# Fitting a minibinder to HxsD

A tyrosine lies midway along a helical stretch of the bacterial His-Xaa-Ser system protein HxsD, offering a ring to pack against and a hydroxyl to hydrogen-bond with. Around it, charged side chains mix with leucines and isoleucines. This surface is the target for a 76-residue minibinder, which meets it with two helices and the loop between them.

The target sequence: MIKDIIIKIEDNKLLIVLKKELYEKDAVFSAAYKFTDKCVILIEPIDPFSIGVYFKPKSDPKDVDLEKIAEDYCNEVLDQQIRLDLEKRYGNIRELIVRHAFLPISNLKDKIEIE

The starting binder: SMSEEEKIKAELRQELKEELKFLFSYLEAKKGFKLSKETKEEILQILEEFRSIAEELGSEELKKMVEEVKKKVEEQ

Computed backbone of the complex, before any changes:
């Protein structure tokens, strides 16, 4: 069970509570944008450590499955956040990979320069 | 130059180890959520690159770690 996401559905409204230390604003907003065709969405801090995402259907409640939306949003925000984390971390590793791959060539250049 | 080569290899081993630990812990904590096909493919492509580097470095530890993370990705 995921301890860092709280899901509440009440009175035809959905609230998802995310920890700020685990989910960046860019991921939270990008994931929510994909649901603006079906819901009015409000995103605001709940407390110093948490951000809330409120969903209210735009149409008849019978046409909107809030439990499905909650599941889909949680999958999307996870997906967006891991992509942000990969982008930040991969750049450093990629640089080291390039340096390692070119190390034999660099050493050869040093030896050829006589002086 | 031997010191420089050893330093680069040590940094690469450490960075790969840290990244593999990060991915493993992240996927374990997110058990029950689905990654998109696109994200799974990106992670698997990165892991194959890590496996190749682990092989070149002669590190059985890193190769095992890569395999463990691959299993976690495929379970998502």
């Amino acid at each position: 069970m995921i301890k860092d996401i709280i899901i509440k559905i009440e009175d035809n409204k959905l609230l998802i509570v995310l920890k700020k230390e685990l989910y960046e604003k860019d991921a939270v907003f990008s994931a929510a944008y994909k649901f603006t065709d079906k819901c009015v969405i409000l995103i605001e801090p709940i407390d110093p450590f948490s951000i809330g995402v409120y969903f209210k259907p735009k149409s008849d409640p019978k046409d909107v499955d809030l439990e499905k939306i909650a599941e889909d949003y949680c999958n999307e925000v996870l997906d967006q956040q891991i992509r942000l984390d990969l982008e930040k971390r991969y750049g450093n590793i990629r640089e080291l990979i390039v340096r390692h791959a070119f190390l034999p060539i660099s050493n050869l250049k040093d030896k050829i320069e006589i002086e | 130059s031997m010191s420089e080569e050893e330093k680069i290899k040590a940094e690469l081993r450490q960075e790969l180890k840290e990244e593999l630990k990060f991915l493993f812990s992240y996927l374990e904590a997110k058990k029950g959520f689905k990654l998109s096909k696109e994200t799974k493919e990106e992670i698997l492509q990165i892991l194959e690159e890590f496996r190749s580097i682990a092989e070149e470095l002669g590190s059985e530890e890193l190769k095992k770690m890569v395999e463990e993370v691959k299993k976690k990705v495929e379970e998502q």

Every structure and every change in binding here is computed, not measured. Each step makes substitutions in the parent, the best binder so far, and is compared with it.

1. What do L35R and T39Y do together? The binder's loop residue L35 rests on target L78, while T39 in helix 2 hydrogen-bonds to target D79 and R83. The variant ranks lower and is dropped. It has no reliable modelled pose, but a charge in place of leucine and a bulky ring in place of threonine could each disturb a close fit.

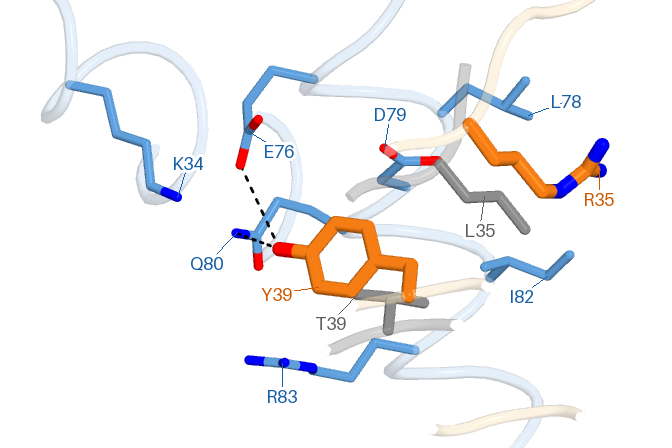
Binder T39Y and L35R near target L78, D79 and R83, with old side chains in gray, new ones in orange and target residues in blue. Each close-up shows one of several predicted models, with close polar atoms joined by dashes; the description keeps to bonds found in a majority of the models.

2. How does the binder respond to F22Y and G32E? F22 in helix 1 packs against target D85 and R89, and G32 in the loop has no lasting contact. Predicted binding is stronger, and this becomes the parent. Y22 keeps only target R89, and E32 finds no steady partner, so the contacts do not explain the gain.

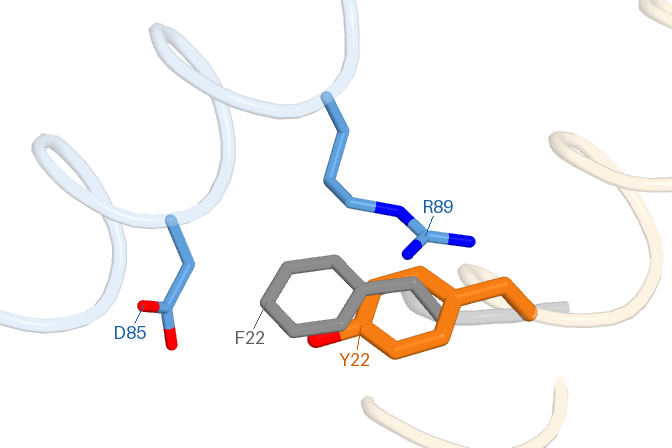
Binder F22Y beside target D85 and R89.

3. What happens with E15A and Y22H, both in helix 1? E15 lies against target L96, and Y22 against target R89. This is a poorer predicted binder, so the parent stays. A15 only grazes target I93 and L96, while H22 packs against and hydrogen-bonds to target R89. Reduced packing by the smaller side chains may outweigh the new bond.

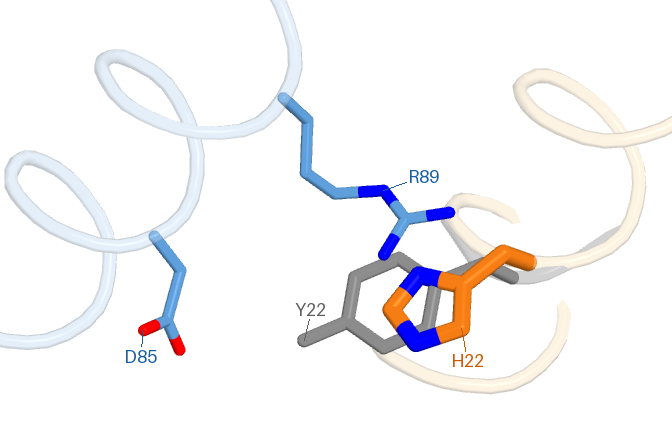
Binder Y22H with target D85 and R89.

4. What comes of E19A with F33K? Helix 1's E19 forms a salt bridge with target R89 and touches I93, while the loop's F33 covers target N75, L78, D79 and I82. The pair ranks lower. A19 still touches target R89, and K33 reaches target N75 and forms a salt bridge with E71. That new ion pair probably cannot repay the loss of the old one and of the hydrophobic packing.

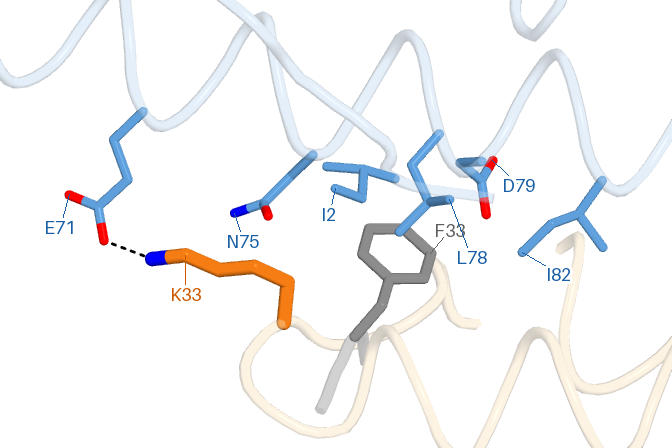
Binder F33K among target E71, N75, L78, D79 and I82.

5. How do E15M and F50H fare? E15 contacts target L96, and F50 in helix 2 sits against the target's central tyrosine, Y90, and nearby I93. Predicted binding is much weaker, and the variant cannot be placed with confidence. A polar histidine may suit that hydrophobic patch poorly, though the methionine could also contribute.

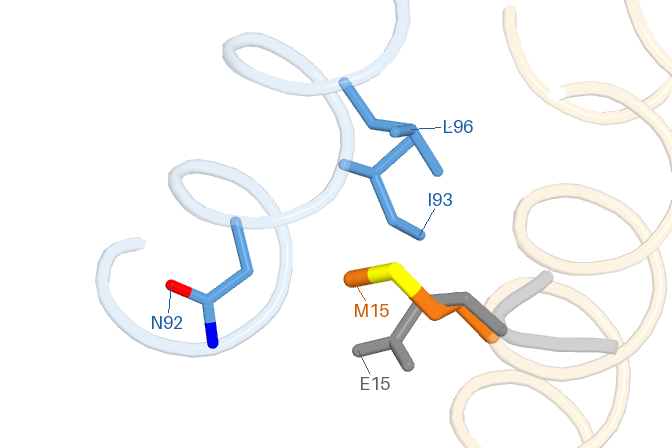
Binder E15M near target N92, I93 and L96.

6. What if K30E is combined with I43R? K30 in helix 1 leans on target L78, and I43 in helix 2 on target L86. The combination is predicted to be severely damaging. No trustworthy pose emerges. Burying an arginine against leucine would plausibly be costly, and the charge reversal at position 30 may add to that cost.

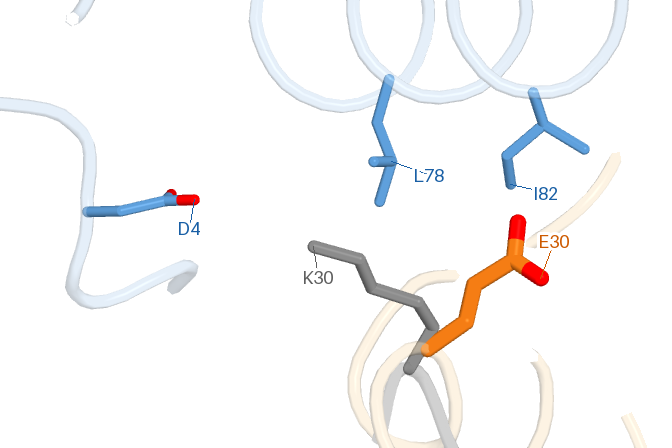
Binder K30E, laid onto the parent's pose, with target D4, L78 and I82.

7. Where do I8Y and T39R lead? I8 in helix 1 touches target H100 and L103, while T39 hydrogen-bonds to target D79 and packs against R83. The substitutions are predicted to be tolerated, ranking about level with the parent, and are not kept. Y8 meets target L96, I97 and H100. R39 forms a salt bridge with target D79 but also approaches the positive R83, so attraction and repulsion may cancel.

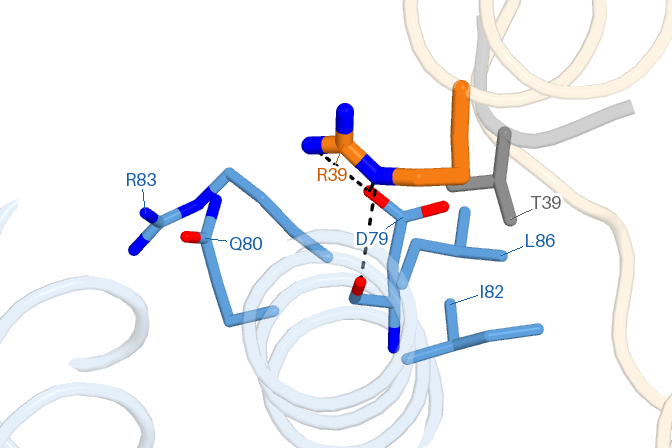
Binder T39R beside target D79, I82 and R83.

8. What does F33V do on its own? The loop's phenylalanine spreads over target N75, L78, D79 and I82. The variant ranks far higher and becomes the parent. V33 keeps target L78, D79 and I82, and the binder shifts its pose. Its E19 now hydrogen-bonds to target Y90 and its K30 reaches target I82, while its L12 and E15 leave target L96. The compact valine seems to preserve hydrophobic contact while letting the whole binder settle differently.

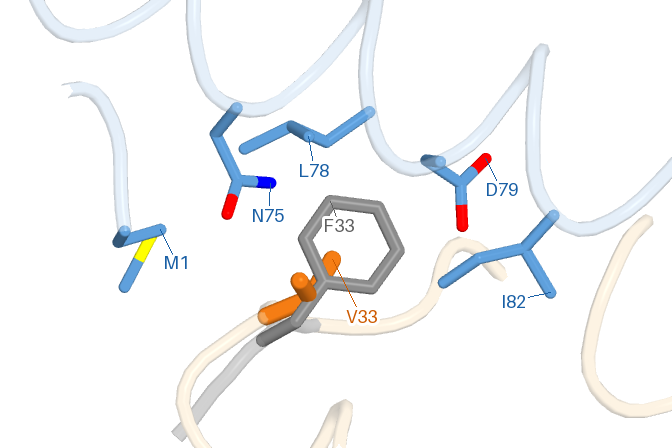
Binder F33V with target N75, L78, D79 and I82, the old binder laid onto the new pose.

9. What is the effect of E32K and I46R? E32 only brushes target M1 and N75, whereas I46 in helix 2 nestles among target L86, Y90 and I93. The result is a much poorer predicted binder. K32 has no steady contact. R46 keeps target Y90 and pairs with E87, but lies near the target's positive R94. The pose moves and binder E19 loses target Y90, suggesting that a salt bridge is a poor exchange for the isoleucine's packing.

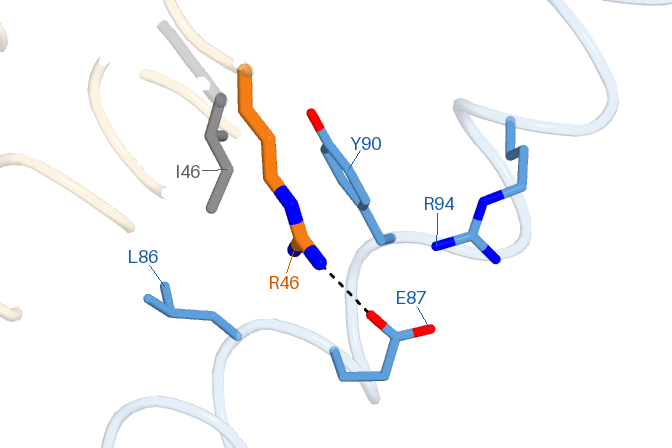
Binder I46R with target L86, E87, Y90 and R94, the old binder laid onto the new pose.

10. How about L12I with I46S? L12 in helix 1 now contacts target I97, V98 and F102, and I46 spans target L86, Y90 and I93. Predicted binding is far weaker. In a shifted pose, I12 touches target L96 instead, and S46 retains only target Y90. Serine is probably too small and polar to fill the space, although the altered branching at position 12 may matter too.

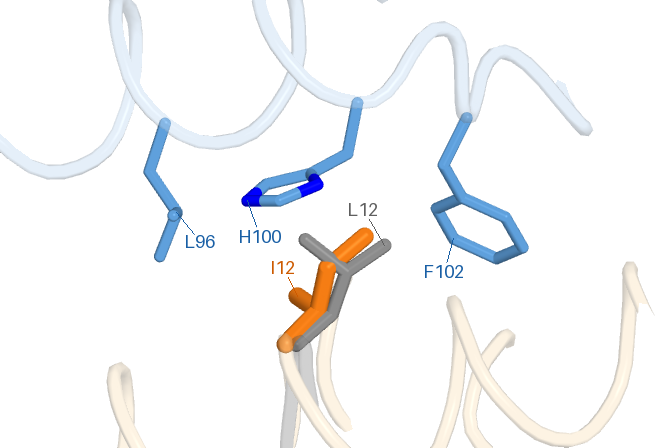
Binder L12I with target L96, H100 and F102, the old binder laid onto the new pose.

11. What follows from E15S and I46M? In this parent E15 lies along target I97, H100 and A101, with I46 again on target L86, Y90 and I93. The design ranks much lower. The binder moves, S15 merely skims target I93 and L96, and M46 holds only target Y90. Methionine is hydrophobic, so shape may also count at position 46, though its effect cannot be separated from the serine's.

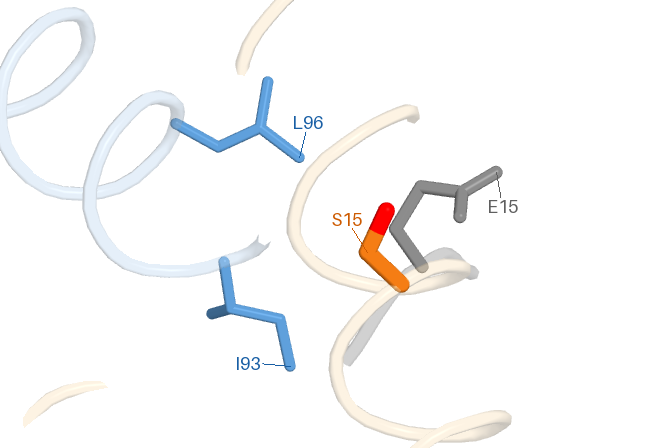
Binder E15S with target I93 and L96, the old binder laid onto the new pose.

12. What does E15A do alongside E38R? E15 packs against target I97, H100 and A101, while E38 in helix 2 scarcely reaches target K34 and R83. The pair is predicted to be advantageous and is carried forward. A15 keeps the glutamate's contacts, and R38 packs against target R83 despite their like charges. Binder E42 loses its salt bridge to that arginine, so the contacts offer no clear explanation. Alanine may suit this pose better than the one in step 3, but neither substitution is tested alone.

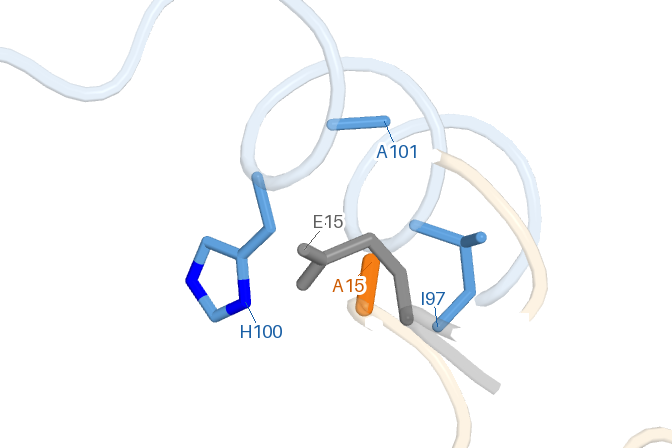
Binder E15A against target I97, H100 and A101.

13. How do S36K and E56D compare with the new parent? The loop's S36 hydrogen-bonds to target D79 and R83, and E56 in helix 2 forms a salt bridge with target R94. They rank far lower. K36 keeps a backbone hydrogen bond to target D79 and pairs with E76, while D56 bonds to target H100. The pose shifts, taking binder L12 off target I97 and V98. The original polar contacts may help hold the binder in register.

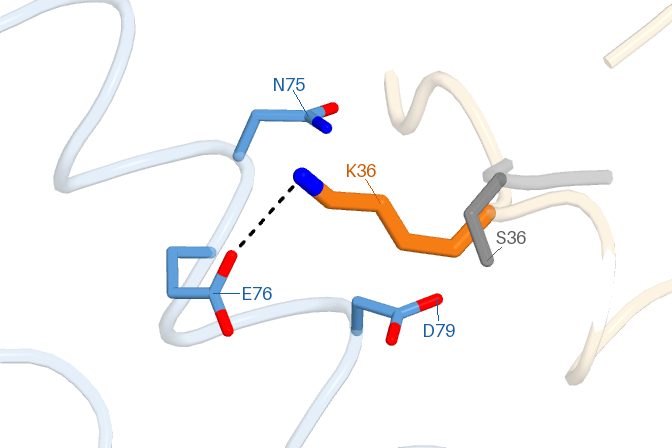
Binder S36K with target N75, E76 and D79, the old binder laid onto the new pose.

14. What changes with K30I and R38D? K30 rests on target I82, and R38 on target R83. Together they are predicted to be very damaging. I30 still meets target I82, but D38 hardly reaches target R83. Binder E42 regains its salt bridge, yet binder A15 loses target I97, and the loop loses contacts with target N75 and D79. The long side chains may support the fit in ways that simple charge matching misses.

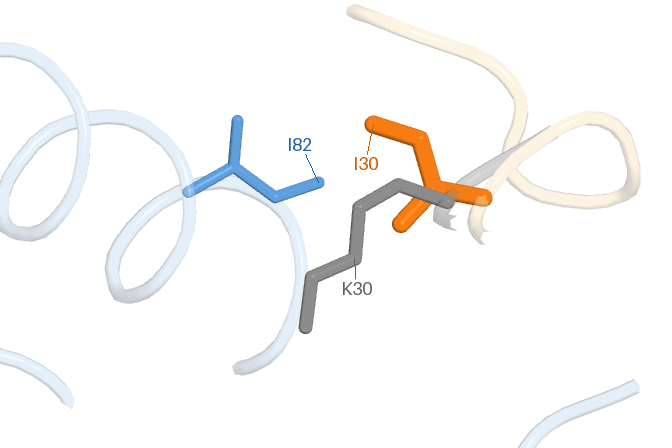
Binder K30I next to target I82.

15. What do Y26Q and E42N bring? Y26 in helix 1 lies across target I82, D85 and L86 and hydrogen-bonds to D85, while E42 in helix 2 touches target R83. Predicted binding is much weaker, with no dependable pose to inspect. Glutamine probably cannot replace the ring's broad packing, and the shorter asparagine may also play a part.

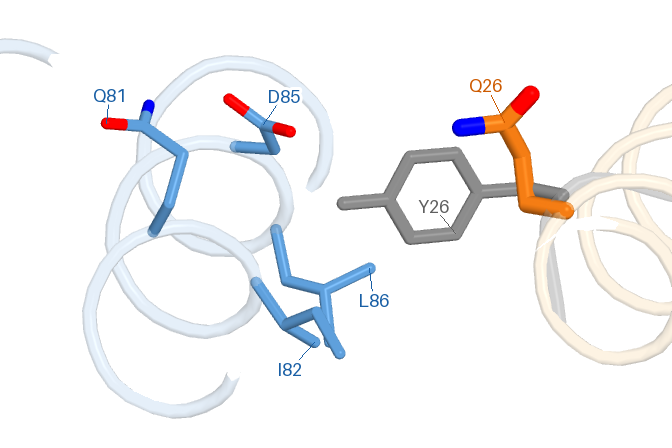
Binder Y26Q, laid onto the parent's pose, with target I82, D85 and L86.

16. What does I46T do alone? The isoleucine contacts target L86, Y90 and I93. This is a far poorer predicted binder, and the parent stays. T46 keeps only target Y90, and the pose shifts, costing helix 1 contacts with target I97, V98 and F102. Threonine branches like isoleucine but is smaller and polar, so branching alone appears insufficient.

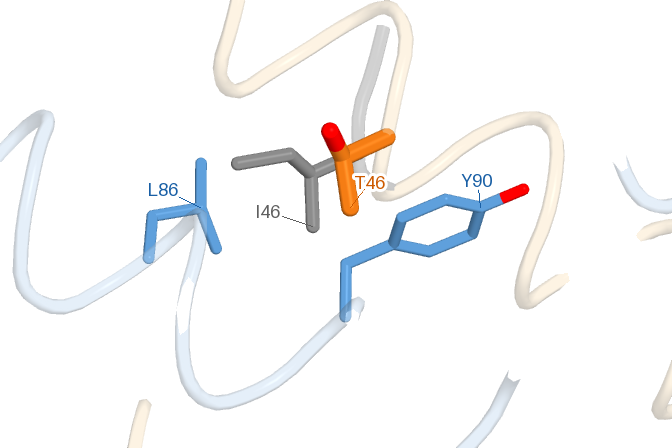
Binder I46T with target L86 and Y90, the old binder laid onto the new pose.

The best design comes from step 12 and carries E15A, F22Y, G32E, F33V and E38R. It ranks far higher than the start, and its interface is predicted with confidence.

Its sequence: SMSEEEKIKAELRQALKEELKYLFSYLEAKKEVKLSKRTKEEILQILEEFRSIAEELGSEELKKMVEEVKKKVEEQ

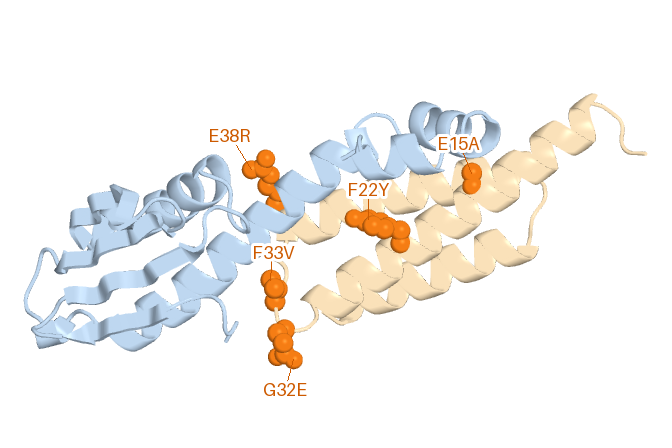
The final complex, with the target in pale blue, the binder in pale orange and side chains that differ from the start as orange spheres.

What does HxsD want from a binder? At the centre, the predictions favor hydrophobic cover for target L86, Y90 and I93, supplied by binder I43, I46 and F50. The case is clearest for isoleucine at 46: every variant that replaces it ranks far lower, including threonine alone. Nearby, binder Y26 combines ring packing with a hydrogen bond to target D85, and binder E19 links target R89, Y90 and H100.

In the binder's loop, the predictions favor a compact hydrophobic residue at 33, where valine gives the only gain traceable to a single substitution. Small hydroxyl side chains at 36 and 39 bond to target D79 and R83. At the other end, binder I8, L12 and A15 meet the target's surface from I97 to F102, while binder E49 and E56 pair with target R94. These roles rest on modelled contacts or paired substitutions, so they are less certain.

The predictions argue against putting polar or charged residues in the hydrophobic centre, and against trading packing or hydrogen bonds for a new salt bridge. They favor preserving the pose that comes with binder V33, since a small local substitution can rearrange contacts along the whole interface.